Side-chain changes in a nanobody modelled against an AsnC family regulator

An arginine near the end of a helix marks this site on a putative AsnC family transcriptional regulator from Nitrososphaerota. Other basic residues lie beside it, and a short loop leads from the helix into a β-strand. All structures and effects described here were computed, not measured, with each effect obtained by comparing modelled interfaces.

Target sequence: MCMINMSRAFVFLNCDIGAGPEIINEMKTIAGVSDAVQVSGIYDIVAKVTEESKENIVMLVKKIRRIDNVRSSLTMIVAEDSKSLAGAV

Starting nanobody (numbered sequentially, without an antibody numbering scheme): QVQLVESGGGLVQAGGSLRLSCAASGNIFRIEEVGWYRQTPGSQRELVATIDGAAISGAGNTNYVDSVKGRFTISGDNAKNTVYLQMSSLKPEDTAVYYCNLLDAIGGPNHIEKYWGQGTQVTVSS

Predicted complex (target, then binder):
């Protein structure tokens, strides 16, 4: 059994009008990026990122942010599954 | 909103010097990084130099592309919300529109807003 726990995050981007497809294509070439898609709402793109550590997620997101037409990025690191003991609340 | 205004560009003879300024205004939360980029017609913007927020406060890093090392210096003035690019020993190859880029960490390192200025033209004649 592999004892390495992968870290996961969802990355939300806003980008220049019309740049979504090009950004998604570039993101798909980055190892660790999956499920990059355009979405509707206050963000334009969402993707899943998986790396060996939270620090590596930060470095991967820096690569994404350097894509010229990316205007903003929000990273939501997946919280470790907290075992809610069958609690009353 | 953050606005960036570049200034200090112009026409200069080869071997000359210019100082570019990037004045930031608006609601800046925490500067993660400021960079200078340059672009010639028909090319993508290329990085020239960066200064991270810690370097402005005395502990961080500056970085330069190899073609400008020893000739260009990036610096900041927190009191004026301004970043400078001191350009010396200018060459015709440095001719470009220079843009300022600011990364604002509006929710720590996980939430970054990226801003560009409108650019200032630098022309170096031989």

In the starting model, the binder's CDR3 ran along the target's strand, with backbone hydrogen bonds from Asn110, Ile112 and Lys114 to the target's Thr75, Ser73 and Arg71, respectively. Binder Leu103 and Ile112 lay against the helix arginine, Arg65, and framework Arg45 formed a salt bridge with the target's Asp68. Every change was made in the binder. Each variant was built on and compared with the reference, the best design up to that point, which changed only where stated.

The first variant combined N110F, H111E and E113Y in CDR3 and was predicted to be severely damaging. The original residues had rested on the target's Thr75, Leu74 and Ser72, respectively. No reliable binding pose emerged, so the effect could not be traced to a particular change or contact.

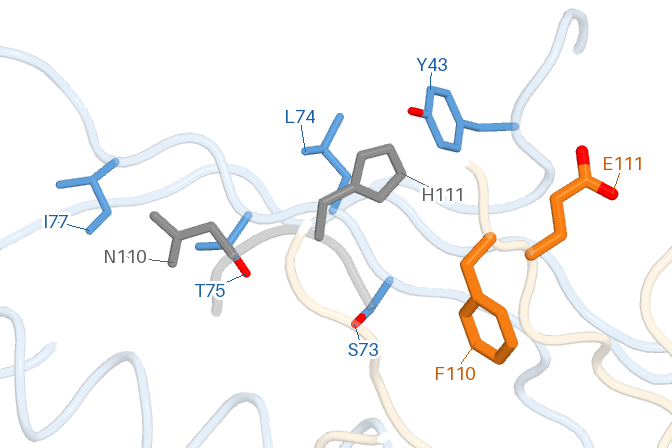
N110F and H111E laid onto the earlier design's pose near target Leu74 and Thr75, with old side chains gray, new ones orange and target residues blue. These views use one predicted model apiece and draw its polar contacts as dashes; the description keeps to bonds found in a majority of the models.

E113Y alone was predicted to be tolerated, with no clear gain. Tyrosine lay against the target's Ser72 as glutamate had, and the ring found no further partner. The preceding loss therefore probably involved one or both of the other changes.

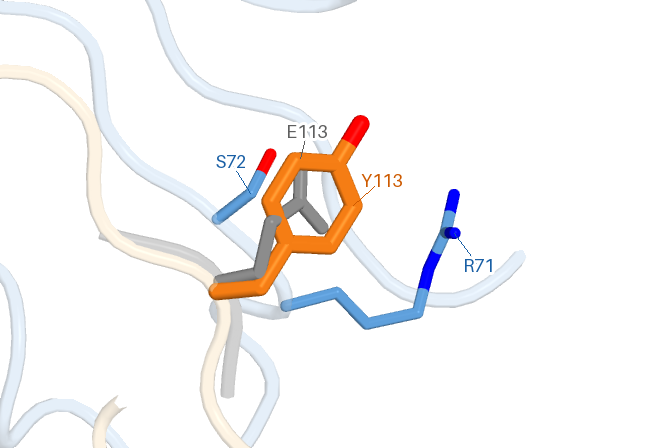
E113Y beside target Arg71 and Ser72.

L103W, in CDR3, was predicted to improve binding. Leucine had reached only the target's Arg65, whereas tryptophan spanned Lys62, Arg65 and Arg66, and binder Lys114 also settled against Arg65. A broad aromatic ring can cover the aliphatic stems of basic side chains and interact with their charges, which plausibly suited this helix face. The variant became the reference.

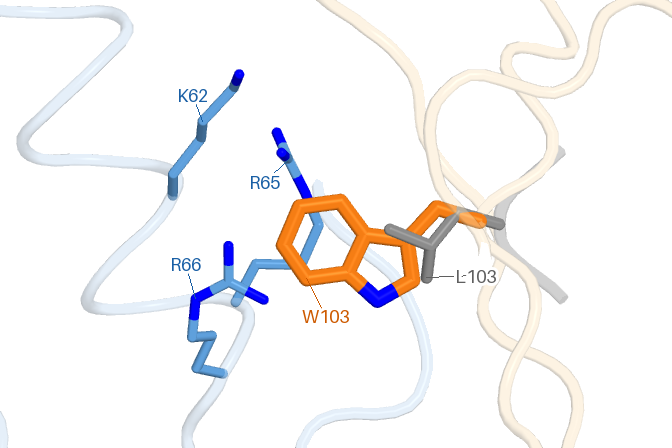
L103W with target Lys62, Arg65 and Arg66.

Shortening a CDR1 side chain through E33D was predicted to impair binding greatly. Glu33 had formed a salt bridge with the target's Arg66, and the variant could not be placed with confidence. Aspartate keeps the charge but is one methylene shorter, suggesting that reach mattered.

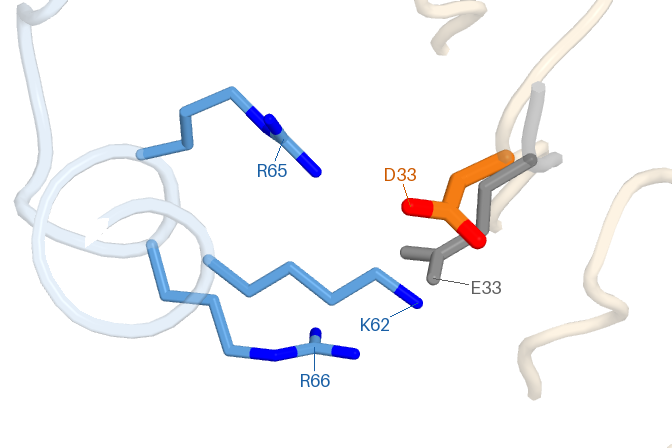
E33D near target Lys62, Arg65 and Arg66.

K114Y was predicted to be highly damaging. Besides pairing with the strand, this CDR3 lysine had donated hydrogen bonds to the backbone of the target's Arg65, Ile67 and Val70, where the helix ends. Tyrosine cannot reproduce a compact, charged donor serving several carbonyls, which may explain why no dependable pose was found.

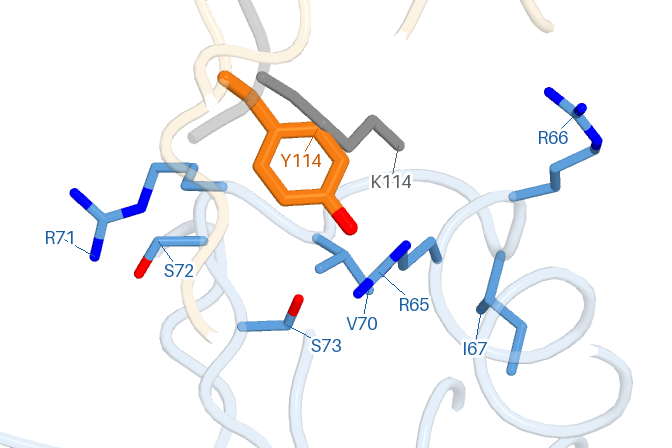
K114Y with target Arg65, Ile67, Val70 and Arg71.

Together, E32Y, T50K and I112Y, one in each CDR, were predicted to impair binding severely. Binder Glu32 and Thr50 had only grazed the target's Lys62 and Arg66, while Ile112 had lain on Arg65. Removing an acid and adding a base may have been unfavorable near this positive helix, but the model gave no trustworthy pose in which to separate the effects.

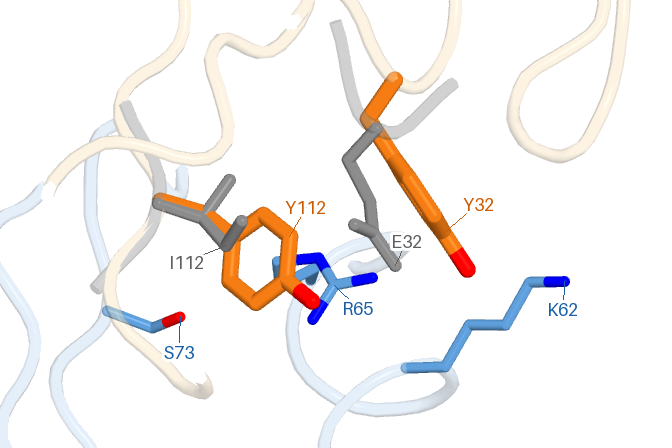
I112Y and E32Y near target Lys62, Arg65 and Ser73.

The combination of T50R, N110Y and E113I was predicted to be advantageous. Tyr110 kept the backbone bond and packing that asparagine had made with the target's Thr75 and extended to Val58 and Ile77, while binder Pro109 also came to rest on Val58. Ile113 only brushed the target's Arg71 and Ser72, and Arg50 put a positive charge close to Arg66. Covering the hydrophobic patch was a plausible source of the gain, although no change was isolated. All three were carried into the new reference.

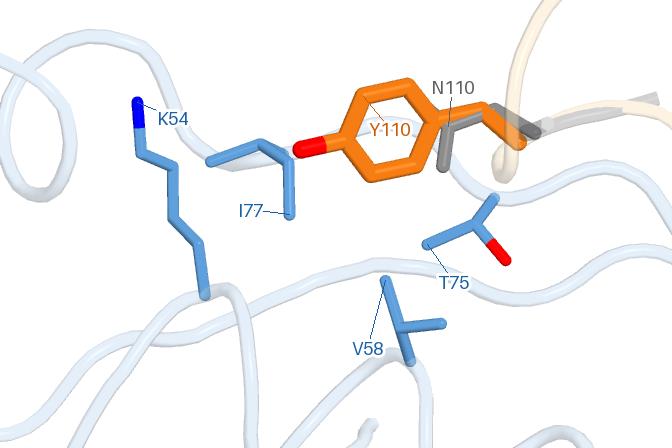
N110Y with target Val58, Thr75 and Ile77.

For H111I, a large loss of binding was predicted. Isoleucine still touched the target's Leu74, as histidine had, but the surrounding contacts shifted. Binder Arg45 lost its salt bridge with Asp68, Trp103 moved from the target's Arg66 toward Val70 and Arg71, and binder Arg50 pressed against Arg66. The local contact did not account for the loss, which may have reflected this wider rearrangement.

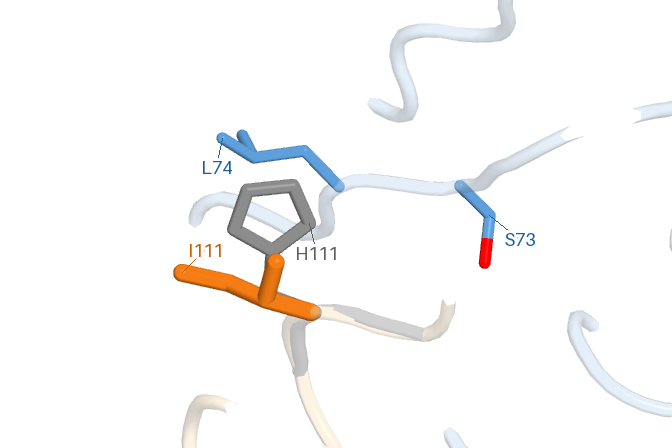
H111I beside target Ser73 and Leu74.

The charge-conserving change K114R was predicted to impair binding. Arginine retained the strand pairing with the target's Arg71 but bonded only to Val70 among lysine's three backbone partners. Binder Glu32 gained a salt bridge with Arg65, while the binder's Arg45 left Asp68 and its Trp103 left Arg66. The flat guanidinium group apparently fitted the helix end less well than lysine's small ammonium group.

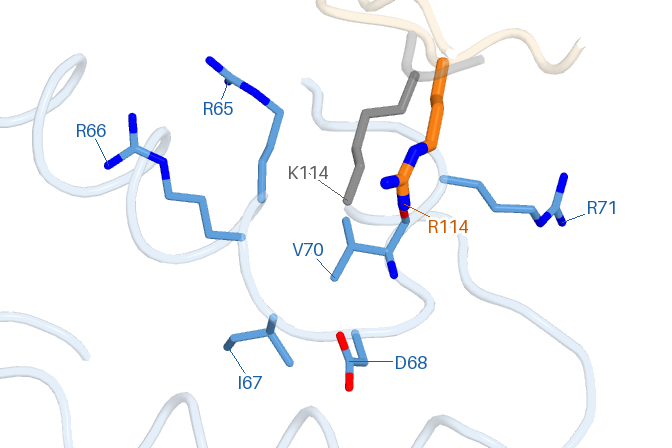
K114R with target Arg65, Ile67, Val70 and Arg71.

A variant carrying E32D, I113V and K114W was predicted to be very damaging. In the reference, binder Glu32 formed a salt bridge with the target's Lys62, and Ile113 made little contact. The variant had no credible pose. Losing the hydrogen bonds of Lys114 was a likely cause, given the earlier single changes there, though the shorter acid may have contributed.

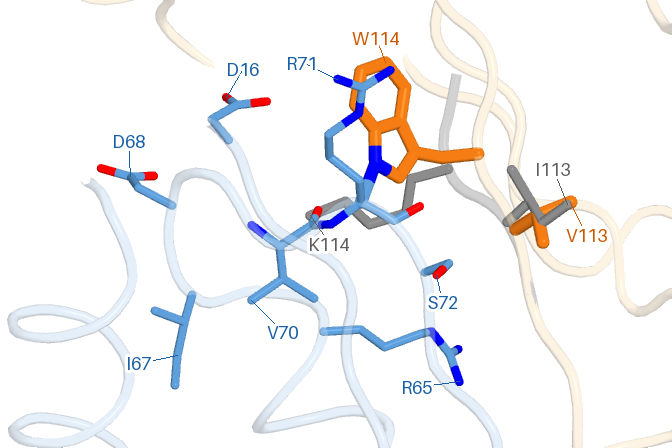
K114W and I113V near target Arg65, Ile67, Val70, Arg71 and Ser72.

I112H was predicted to be tolerated, leaving binding about the same. Histidine kept isoleucine's packing on the target's Arg65 and backbone bond to Ser73, and added a hydrogen bond to Arg65. Binder Asp52 gained a salt bridge with Lys62, whereas the contacts of binder Arg45 with Asp68 and Trp103 with Arg66 disappeared. Gains and losses may have cancelled, and losing those two contacts was evidently not always costly.

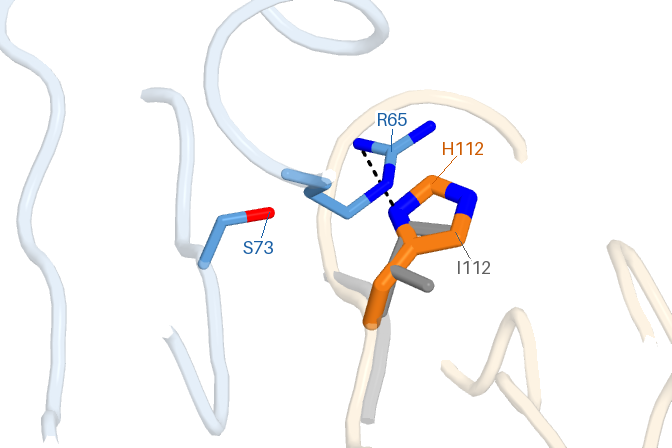
I112H with target Arg65 and Ser73.

R50K, Y110I and K114R together were predicted to impair binding drastically. They altered the charge beside the target's Arg66, the ring over Val58, Thr75 and Ile77, and the lysine at the helix end, and no convincing pose remained. K114R alone had cost less, so the other changes probably added to the damage.

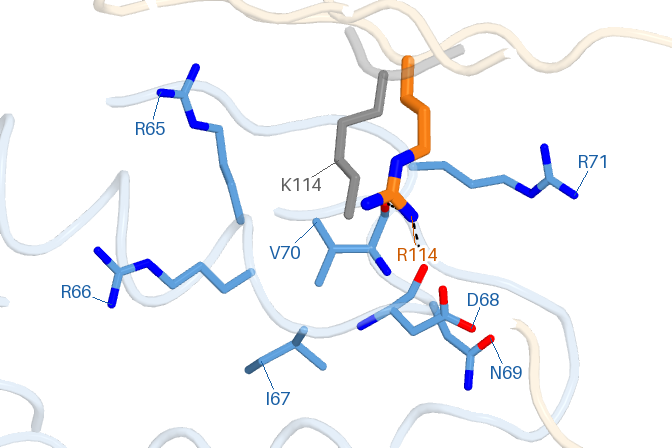
K114R near target Arg65, Ile67, Val70 and Arg71.

Combining E33P, P109I and I113Y was predicted to be severely damaging. Binder Glu33 had paired with the target's Arg66, Pro109 had rested on Val58, and Ile113 had skimmed the strand. The pose became too uncertain to interpret. Removal of the acid was one candidate cause, consistent with E33D, but moving prolines could also have reshaped both binder loops.

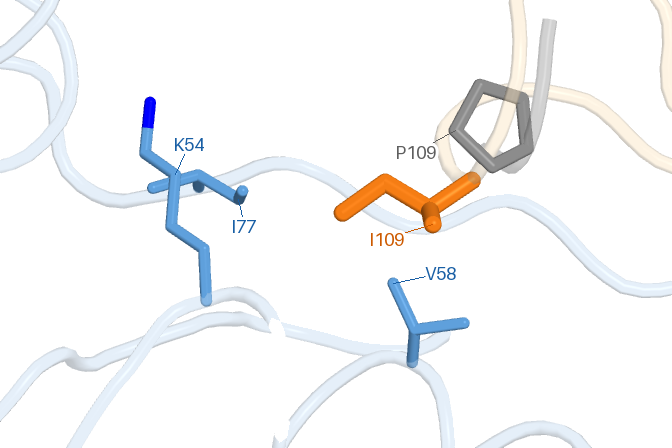
P109I near target Lys54, Val58 and Ile77.

With W103E, Y110L and I113D, binding was predicted to be greatly impaired. Glu103 formed a salt bridge with the target's Arg65 but gave up tryptophan's packing on Lys62 and Arg66. Leu110 kept Thr75 and Ile77 but missed Val58, and Asp113 remained marginal. Binder Glu33 also gained a bridge to Lys62, yet the new charge pairs apparently could not replace the surface covered by two aromatic rings.

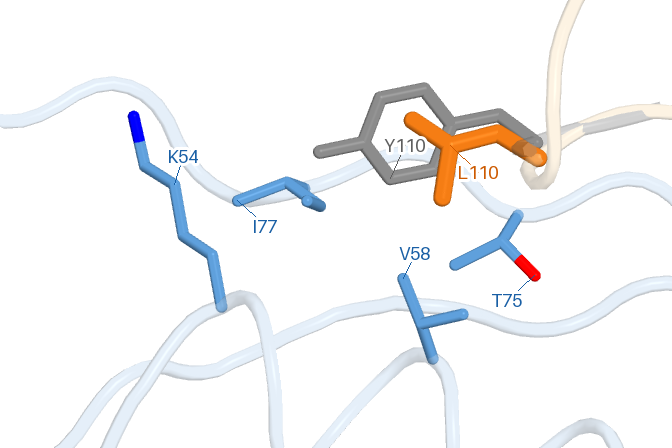
Y110L with target Val58, Thr75 and Ile77.

Y110R on its own was predicted to be damaging. Arginine preserved the backbone bond to the target's Thr75 and touched Ile77, but lost tyrosine's packing on Thr75 and Val58. Binder Pro109 left Val58 too. A flexible, charged side chain seemed a poor cover for this largely nonpolar patch.

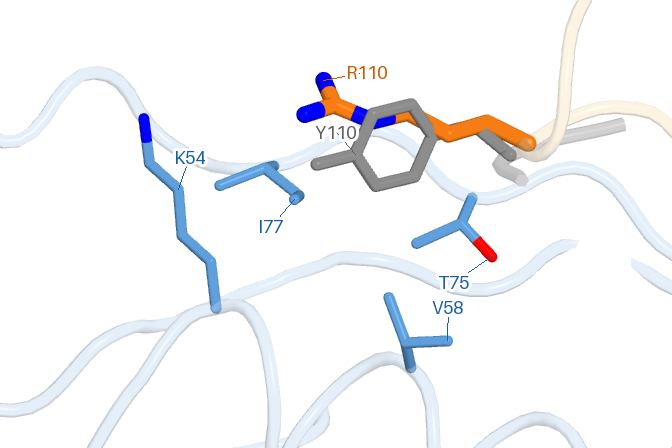
Y110R with target Val58, Thr75 and Ile77.

The single change Y110I was predicted to impair binding sharply. Only the backbone bond to the target's Thr75 survived at this position, and binder Pro109 again lost Val58. Hydrophobicity alone thus appeared insufficient, presumably because the short, branched side chain could not reach across the patch.

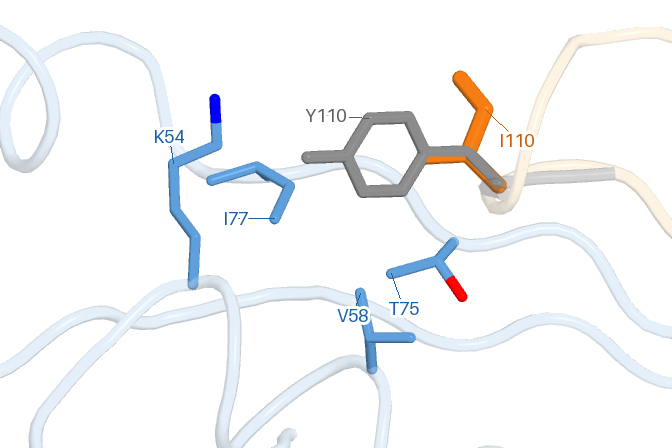
Y110I with target Val58, Thr75 and Ile77.

At the neighboring position, P109F was predicted to impair binding. Proline had touched only the target's Val58, whereas phenylalanine also reached Val61, Arg65 and Thr75 and made a backbone hydrogen bond to Arg65. However, binder Tyr110 lost its contact with Val58. The new ring may have competed with the tyrosine, or the loop may have depended on proline's rigidity.

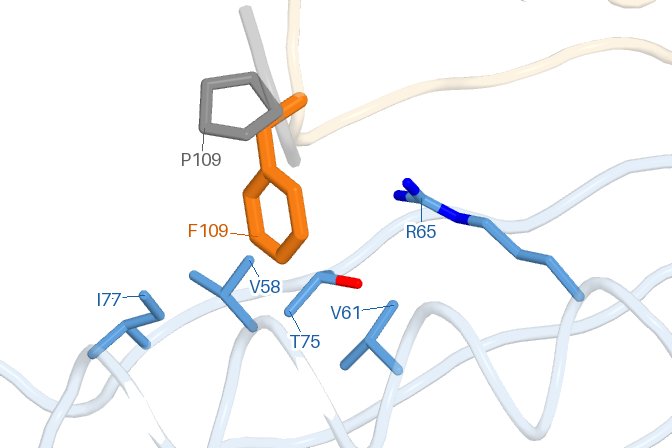
P109F with target Val58, Val61, Arg65 and Thr75.

Three adjacent changes, Y110W, H111F and I112G, were predicted to be tolerated without clear benefit. Trp110 covered the target's Val58, Thr75 and Ile77 as tyrosine had, and Phe111 stayed on Leu74. Gly112 lost the packing on Arg65 but kept the backbone bond to Ser73. Binder Asp52 gained a salt bridge with Arg66 as Trp103 moved off it. The result suggested that other rings could serve at 110 and 111, although compensation among the changes remained possible.

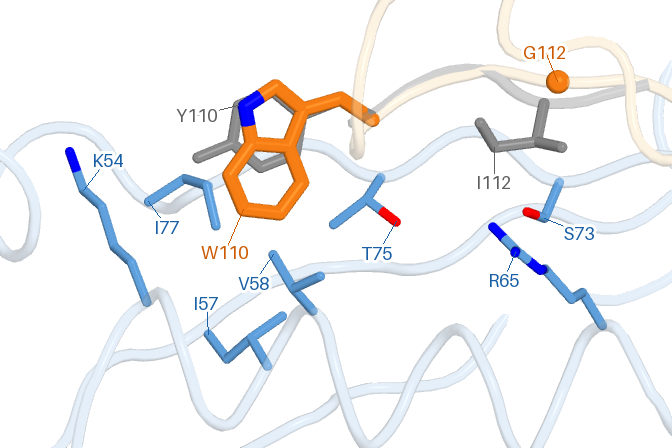
Y110W and I112G with target Val58, Arg65, Ser73, Thr75 and Ile77.

I112E was predicted to be strongly damaging. Glutamate kept isoleucine's contacts and added a salt bridge with the target's Arg65, but binder Lys114 lost its hydrogen bond to that residue's backbone. Trp103 also shifted from the target's Arg66 toward Arg71 and Ser72. Since histidine had been tolerated here, as had glycine in combination, the acid may have disturbed the arrangement around Arg65 and the nearby lysine.

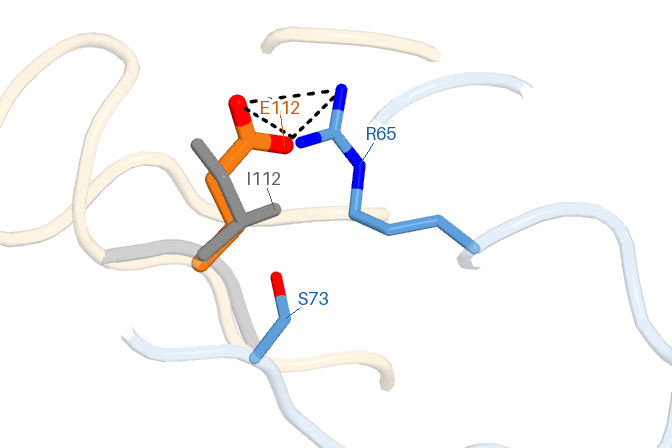
I112E with target Arg65 and Ser73.

The best design overall carried T50R, L103W, N110Y and E113I. It was predicted to bind far better than the starting nanobody, with moderate confidence in the modelled interface.

Final sequence: QVQLVESGGGLVQAGGSLRLSCAASGNIFRIEEVGWYRQTPGSQRELVARIDGAAISGAGNTNYVDSVKGRFTISGDNAKNTVYLQMSSLKPEDTAVYYCNLWDAIGGPYHIIKYWGQGTQVTVSS

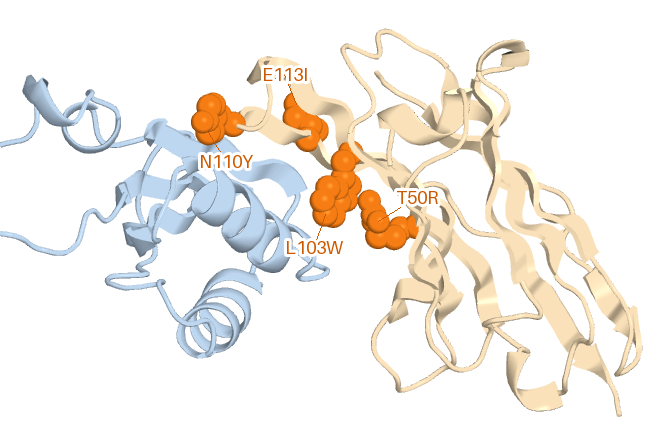
The whole final complex, with the target pale blue, the binder pale orange and side chains that differ from the start as orange spheres.

For this target, the predictions favored a CDR3 paired with the strand through the backbones of binder positions 110, 112 and 114. Three side chains appeared to carry much of the interface: lysine at 114, bonding to the target backbone at Arg65, Ile67 and Val70; tryptophan at 103, across Lys62, Arg65 and Arg66; and tyrosine, or possibly tryptophan, at 110, over Val58, Thr75 and Ile77. They were supported by the binder's Pro109, a ring at 111 against the target's Leu74, and a full-length glutamate at 33 to reach Arg66. Binder position 113 seemed permissive and 112 accepted some uncharged alternatives, while the value of Arg50 remained unresolved.

The predictions argued against replacing the binder's Lys114, even with arginine, shortening Glu33, placing isoleucine at 110 or 111 or arginine at 110, and putting phenylalanine at 109. Although the target helix is basic, variants with new acids at 103 or 112 fared poorly despite forming salt bridges with Arg65. The models favored aromatic cover of that helix, with the backbone hydrogen bonds at its end left intact.